# Editing a nanobody against ClpB4

The target was the mitochondrial-like chaperone protein ClpB4 from Brassica napus.

Target sequence: MNCFQWVQMRRVKNRLEENKIKLEYTQEAVDHLAQLGFDPNNGARPVKRVIEKIVKKEIANKVLKGEFAADDTILLDVDQTSNELVIKKLESDAPVEEMAA

Starting nanobody, numbered sequentially along the chain: QVQLVESGGGLVQAGGSLRLSCAASGSTSSIYAMGWYRQAPGKQRELVATIKPLETTEYADSVKGRFTISRDNAKNTVYLQMNSLKPEDTAVYYCRHLIVRDGRRYEYWGQGTQVTVSS

Here is the predicted structure of the unmutated complex.
Amino acid sequence: MNCFQWVQMRRVKNRLEENKIKLEYTQEAVDHLAQLGFDPNNGARPVKRVIEKIVKKEIANKVLKGEFAADDTILLDVDQTSNELVIKKLESDAPVEEMAA
Amino acid sequence: QVQLVESGGGLVQAGGSLRLSCAASGSTSSIYAMGWYRQAPGKQRELVATIKPLETTEYADSVKGRFTISRDNAKNTVYLQMNSLKPEDTAVYYCRHLIVRDGRRYEYWGQGTQVTVSS
Repeated sequence: MNCFQWVQMRRVKNRLEENKIKLEYTQEAVDHLAQLGFDPNNGARPVKRVIEKIVKKEIANKVLKGEFAADDTILLDVDQTSNELVIKKLESDAPVEEMAA
Repeated sequence: QVQLVESGGGLVQAGGSLRLSCAASGSTSSIYAMGWYRQAPGKQRELVATIKPLETTEYADSVKGRFTISRDNAKNTVYLQMNSLKPEDTAVYYCRHLIVRDGRRYEYWGQGTQVTVSS
């Protein structure tokens, strides 16, 4: 994966950290963004635009509405039912251990 | 639910190499992090390496430069390439996944694979 194409995500993450908000992602979200930005005729070039348009604007809107505060962690994920990018609040609790089947 | 199966352990001479694999099955959506831990007899389990989305990796100081964590997204598999192995690397190696559900991080562990490094 070309690290330059993800520069915009790093910029969004850094700006949120200036306000004491962490940005995290699931692997599904990263894969989804890559697919949204992929044009078979042009490769993965549009990933920058997708991040700017979808991720940056959606996060900014939710912050303006007061949905996130200092010390929150924002999680970028994909909703399995709609197959769309979603922005969630990740709880700060320690991981919950699941027993092996 | 998620099941993790490690493979690739065994006996190797000091200076040798091994490649561990951890295959995940079941409901593996919303993967937050994957990693390897190890536990030597009489010691606490310790972090070896983790990988997060966008290839963000972390390593224990004792393995930096010798071990490399990687993943294959299509196979839901995480790897640990172990080079320049030392007797001190002898341990049971455990695969760990963190998966997010309902805003919480759920932790899953494999059963472990033995790595033994002889002089």

Every structure and binding outcome here came from a prediction model, and none was measured in an assay.

## T56E and V100A

We began with T56E in the binder's CDR2 and V100A in its CDR3. Thr56 had no steady partner, while Val100 rested against the target's Leu75 and Leu90.

This candidate came out ahead in the prediction and became the parent. Glu56 formed a salt bridge with the target's Lys13, and both hydrogen-bonded to and packed against its Tyr25. Ala100 kept only Leu75. Giving an idle position a complementary charge probably helped, though the edits were never separated.

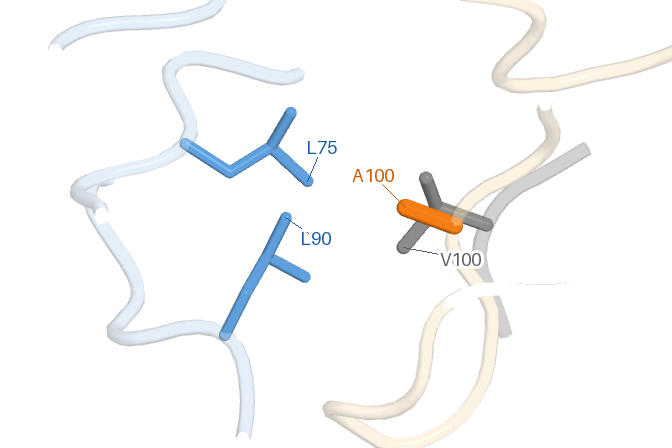
V100A beside the target's Leu75 and Leu90, with the old side chain gray, the new one orange and target residues blue. These views use one predicted model apiece and draw its polar contacts as dashes; the text counts only contacts that most of the models share.

## R105I and Y108M

Next came R105I and Y108M, both in CDR3. Arg105 lay against the target's Leu90 and Pro95 and hydrogen-bonded to Thr73 and the backbone of Glu91, Asp93 and Val96. Tyr108 packed and hydrogen-bonded with the target's Glu98.

The pair was predicted to bind far worse. Ile105 still reached Leu90, but its hydrocarbon side chain could not replace arginine's hydrogen bonds, a plausible cost. Met108 shifted to the target's Met99.

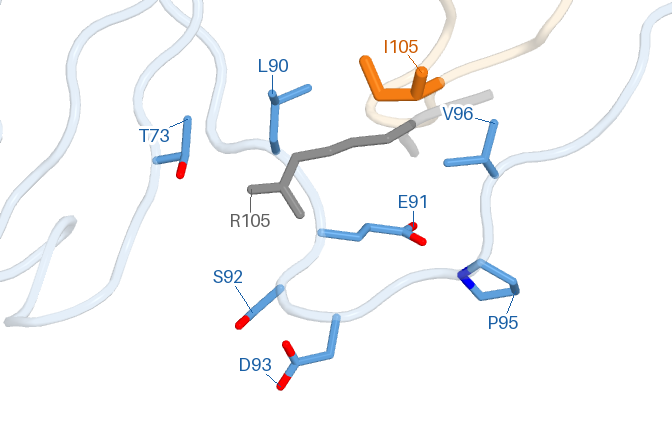
R105I with the target's Thr73, Leu90, Glu91, Asp93, Pro95 and Val96.

## Y32V and E107Q

Y32V shortened a CDR1 residue that touched the target's Glu24 and Thr26. E107Q neutralized a CDR3 residue that sat against the target's Pro95, bonded to the Val96 backbone and lay near the like-charged Glu97.

The prediction hardly moved, so the parent stayed. Val32 kept only Thr26, while Gln107 retained its partners and added packing on Glu97. Relief from repulsion may have offset the lost packing, or neither mattered much.

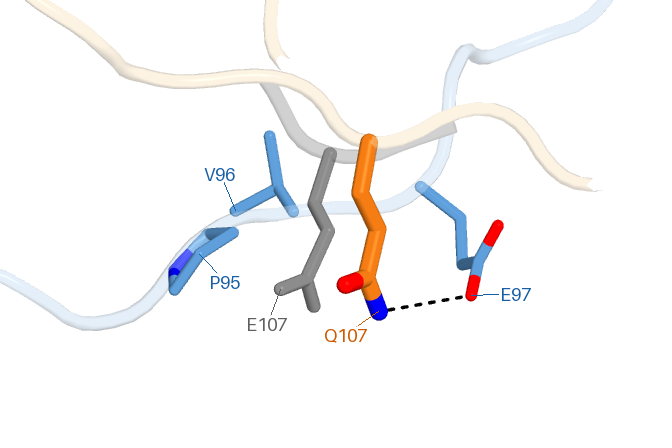
E107Q near the target's Pro95, Val96 and Glu97.

## S30T and Y32V

Here Y32V, removing the ring from the target's Glu24 and Thr26, was joined by S30T in CDR1. Ser30 hydrogen-bonded to the target's Asp77 and, through its backbone, to Glu28.

The calculation disfavored this candidate. Thr30 lost both bonds, and Val32 again touched only Thr26. Since Y32V had been tolerated alongside E107Q, suspicion fell on threonine's extra methyl group, which may have fitted poorly.

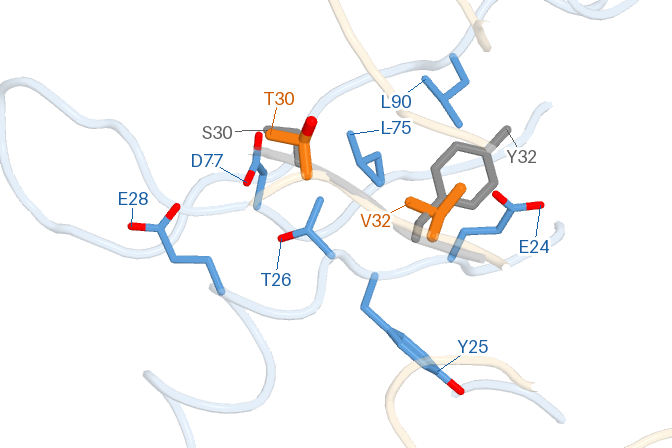
Y32V and S30T with the target's Glu24, Thr26, Glu28 and Asp77.

## R105I and E107Q

Now R105I met E107Q. In the parent, Arg105 made its hydrogen bonds around the target's Leu90 and Pro95, while Glu107 sat by Pro95, Val96 and Glu97.

Predicted binding was severely impaired, and the model could not place the binder reliably. Both candidates carrying Ile105 had now fallen far behind, while Gln107 had been tolerated elsewhere, which pointed toward the loss of arginine.

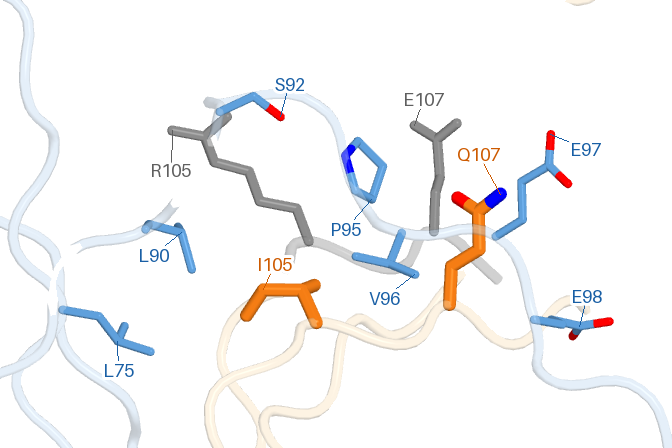
R105I and E107Q with the target's Leu90, Pro95, Val96 and Glu97.

## S29R and I31Q

Back in CDR1, the edits were S29R and I31Q. Ser29 only grazed the target's Glu28, and Ile31 made a backbone-to-backbone bond with its Gln27.

This candidate drew level with the parent in the prediction and was not kept. Arg29 formed a salt bridge with the target's Asp77, bonded to the Val78 backbone and lay against Glu28 and Gln80. Gln31 preserved the backbone bond. The contacts did not explain why nothing was gained.

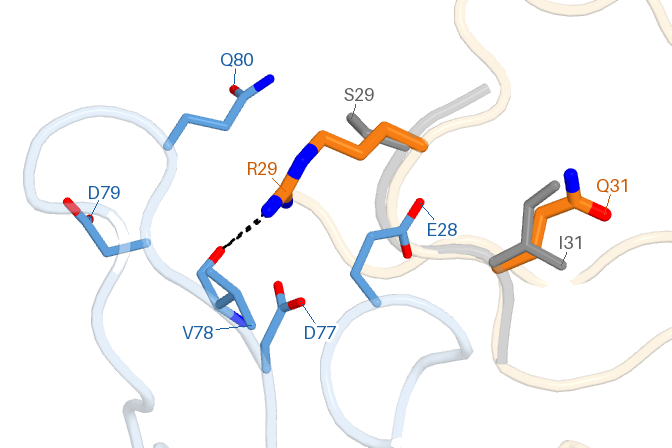
S29R and I31Q near the target's Glu28, Asp77, Val78 and Gln80.

## S29H and E107G

S29H put a ring where serine had brushed the target's Glu28. E107G removed the side chain beside the target's Pro95 and Glu97.

The calculation had no real preference, and the parent remained. His29 leaned on the target's Gln80, while Gly107 traded its Val96 backbone bond for bonds to Glu97 and Met99. The binder's Arg96 and Arg104 gained salt bridges to the target's Glu98 and Glu97, respectively. This end of the target seemed to allow alternative arrangements.

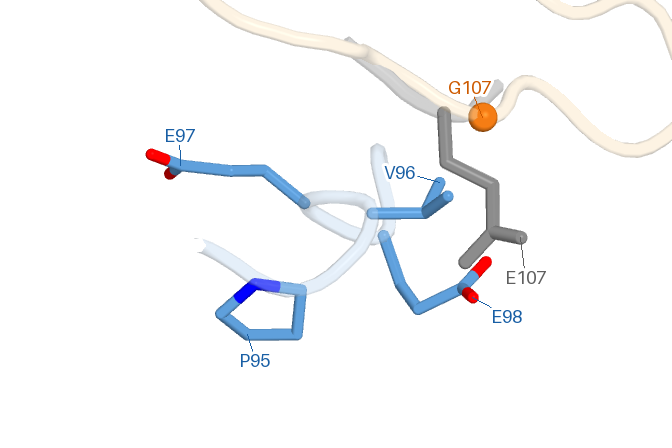
E107G beside the target's Pro95, Val96, Glu97 and Glu98.

## S30L and R104K

S30L replaced the serine bonded to the target's Glu28 and Asp77. R104K changed a CDR3 residue only loosely touching the target's Leu90, Glu91 and Val96.

The candidate came out far behind in the prediction. Leu30 made neither hydrogen bond, and Lys104 remained marginal. As with threonine, extra bulk at position 30 was the likelier problem, though the lysine could have contributed.

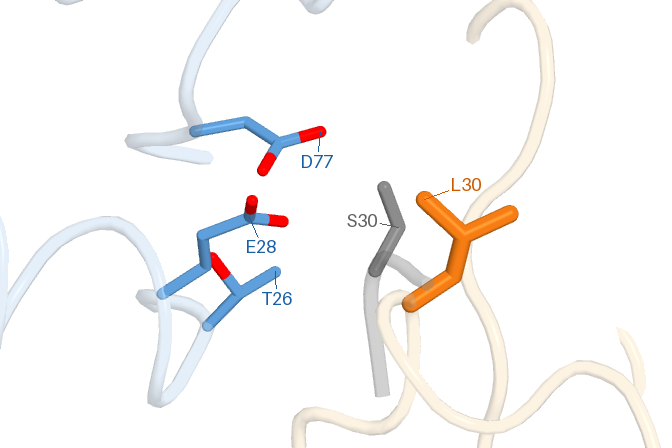
S30L near the target's Thr26, Glu28 and Asp77.

## Y32T and Y108F

Then both of these tyrosines changed: Y32T, against the target's Glu24 and Thr26, and Y108F, which removed a hydroxyl from the residue bonded to the target's Glu98.

Together they were predicted to impair binding. Thr32 kept only Thr26, and Phe108 moved to the target's Met99. The binder's Lys52 also lost a salt bridge to the target's Glu24, but that had happened in an earlier tie, so it was hardly a sufficient explanation.

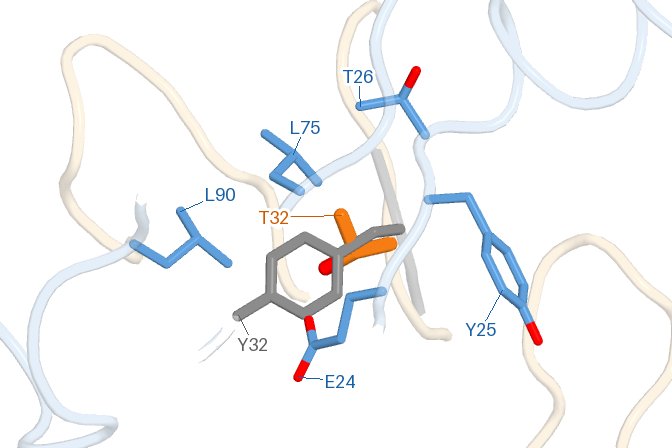
Y32T with the target's Glu24, Tyr25 and Thr26.

## I31R and G103F

I31R in CDR1 came with G103F in CDR3. Both original residues made backbone-to-backbone bonds, Ile31 with the target's Gln27 and Gly103 with its Glu91.

The calculation strongly disfavored the pair and gave no dependable pose. Phenylalanine might have crowded the target or restricted a loop that relied on glycine's flexibility, but Arg31 could not be cleared of blame.

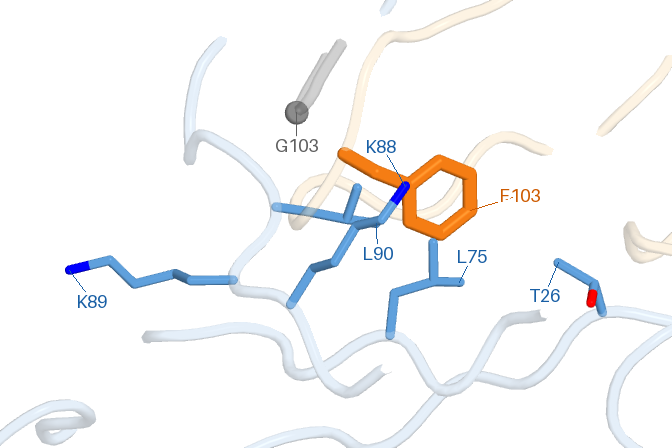
G103F, laid onto the parent's pose, near the target's Leu75, Lys88, Lys89 and Leu90.

## G103R and E107D

G103R gave a long side chain to the residue bonded to the target's Glu91 backbone. E107D shortened the acid beside the target's Pro95, Val96 and Glu97.

This one was predicted to bind worse. Arg103 kept the backbone bond but lay against the target's Lys88, bringing positive charges together. Asp107 lost the Val96 bond and scarcely reached Pro95. Either change could have been costly.

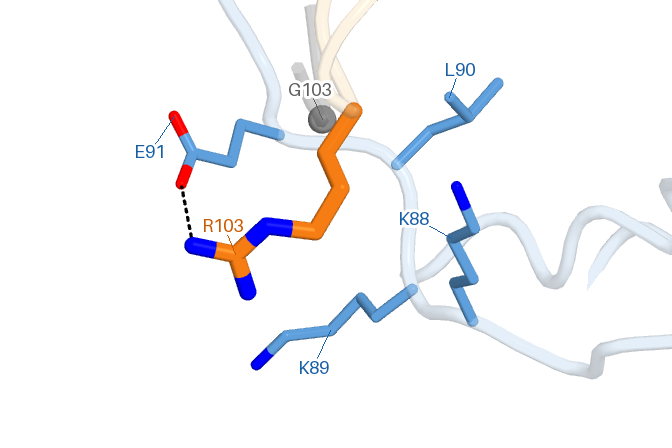
G103R with the target's Lys88, Lys89, Leu90 and Glu91.

## P53R and R104I

P53R changed a CDR2 proline nestled against the target's Tyr25, Thr26 and Gln27. R104I replaced the arginine lightly touching the target's Leu90, Glu91 and Val96.

The candidate fell far behind in the prediction, with no trustworthy placement on the target. A long, charged side chain may have been unsuited to proline's compact site, although losing Arg104 could also have mattered.

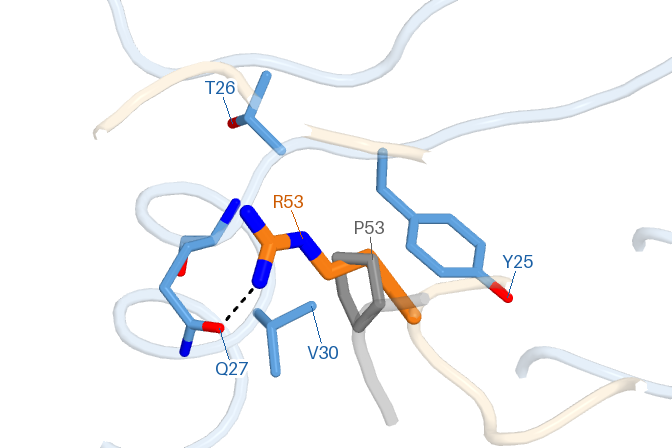
P53R near the target's Tyr25, Thr26, Gln27 and Val30.

## L54D and E107D

Next door in CDR2, Leu54 sat in a hydrophobic patch formed by the target's Trp6, Met9, Tyr25 and Val30. L54D was combined with E107D, at the acid beside the target's Pro95, Val96 and Glu97.

Predicted binding worsened. Asp54 hydrogen-bonded to Tyr25 but lost Met9 and Val30, and the binder's Glu56 let go of Tyr25. Asp107 made little contact. A short, charged group probably suited this greasy patch poorly.

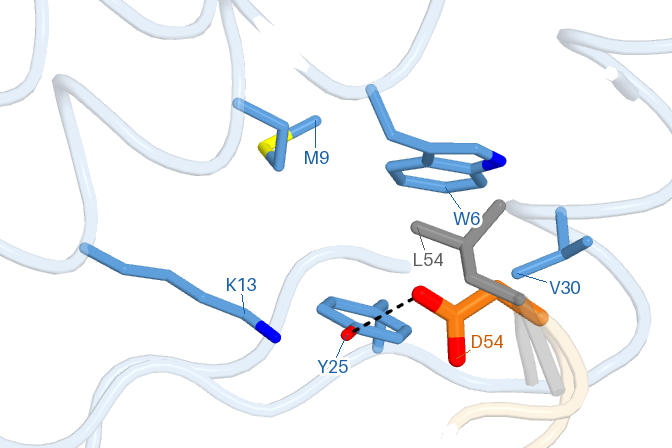
L54D with the target's Trp6, Met9, Lys13, Tyr25 and Val30.

## L54F and Y108F

L54F offered a larger hydrophobic group where leucine touched the target's Trp6, Met9, Tyr25 and Val30. Y108F accompanied it, at the tyrosine bonded to the target's Glu98.

The parent stayed ahead in the prediction. Phe54 kept leucine's partners and added the target's Gln5, while Phe108 touched Glu98 without a hydrogen bond. Both candidates with Y108F had been disfavored, so the missing hydroxyl was as plausible a cause as the larger ring.

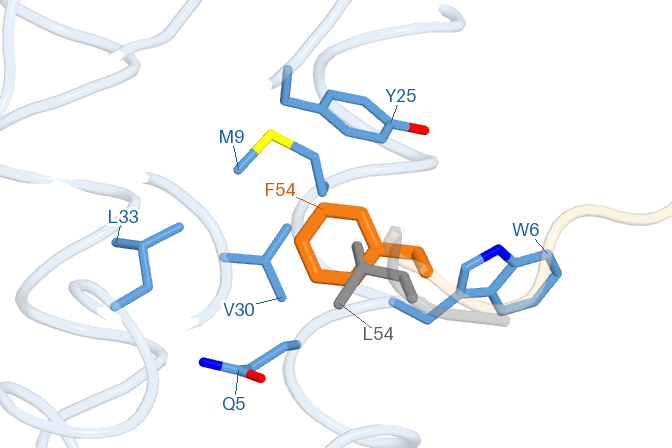
L54F among the target's Gln5, Trp6, Met9, Tyr25 and Val30.

## S30G and K52R

S30G removed the side chain from the serine bonded to the target's Glu28 and Asp77. K52R changed a CDR2 lysine that formed a salt bridge with the target's Glu24, close to the like-charged Lys13.

The calculation favored this candidate, and it became the parent. Gly30 gave up Asp77 but kept the backbone bond to Glu28, which threonine and leucine had both lost. That suggested small size mattered more here than a hydroxyl. Arg52 kept lysine's partners, so the contacts did not reveal the source of the gain.

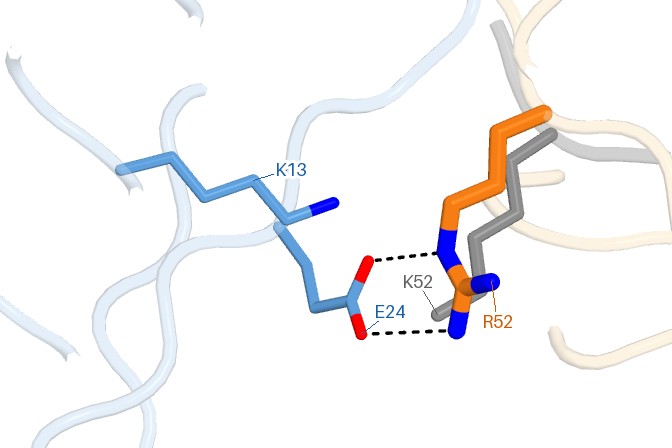
K52R with the target's Lys13 and Glu24.

## Y32S and P53S

On this parent, Tyr32 touched the target's Glu24 and Leu90, and Pro53 touched its Tyr25, Thr26, Gln27 and Val30. The edits were Y32S and P53S.

They were predicted to impair binding sharply. Ser32 was left with only glancing contacts. Ser53 gained a bond to the Gln27 backbone but lost Thr26. Reduced packing and the loss of proline's rigidity were both reasonable suspects.

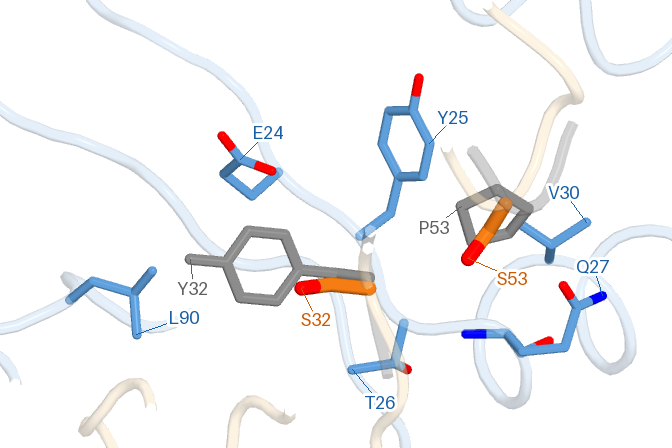
P53S and Y32S with the target's Glu24, Tyr25, Thr26, Gln27, Val30 and Leu90.

## P53I and L54R

P53I and L54R changed neighbors in CDR2. Pro53 lay along the target's Tyr25, Thr26, Gln27 and Val30, while Leu54 touched Trp6, Met9, Tyr25 and Val30.

This pair was predicted to bind much worse. Ile53 lost Tyr25, Arg54 lost Met9, and the binder's Glu56 no longer hydrogen-bonded to Tyr25. Changing the loop's shape while putting a charge into the hydrophobic patch probably spoiled the fit.

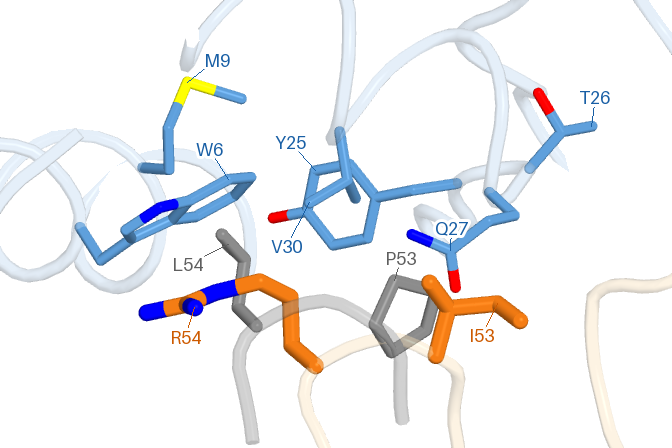
L54R and P53I with the target's Trp6, Met9, Tyr25, Thr26, Gln27 and Val30.

## The final design and what the target wants

The best design carried S30G, K52R, T56E and V100A. It came out far ahead of the start in the prediction, with moderate confidence in its interface.

Final sequence: QVQLVESGGGLVQAGGSLRLSCAASGSTSGIYAMGWYRQAPGKQRELVATIRPLEETEYADSVKGRFTISRDNAKNTVYLQMNSLKPEDTAVYYCRHLIARDGRRYEYWGQGTQVTVSS

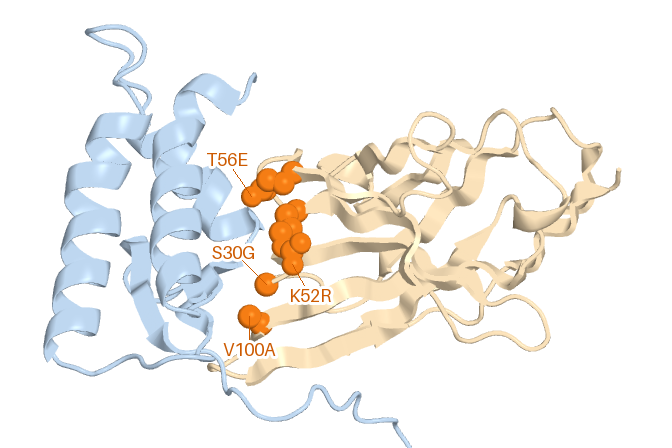
The final complex, with the target pale blue, the binder pale orange and side chains differing from the start as orange spheres.

So what did the predictions favor, remembering that edits always came in pairs? In the binder's CDR2, they favored proline at 53 and leucine at 54 against the target's Trp6, Met9, Tyr25 and Val30. Flanking these were a positive residue at 52 for the target's Glu24 and an acid at 56 for its Lys13 and Tyr25.

In CDR1, they favored a tiny residue at 30, with the backbone of positions 30 and 31 bonding to the target's Glu28 and Gln27. The binder's framework residues Arg71 and Asn73 also held Gln27. Tyrosine was the safest choice at 32, though valine was tolerated once.

In CDR3, alanine at 100 sufficed against the target's Leu75, while Gly103 and Arg104 engaged its Glu91. Arg105 and Tyr108 seemed worth keeping, although neither made a steady contact in the final model. Binder positions 29 and 107 were more forgiving, aspartate at 107 aside.

What the calculation disfavored were candidates with added bulk at binder positions 30 or 103, a charge at 54, isoleucine at 105, or any of the replacements tried for Pro53.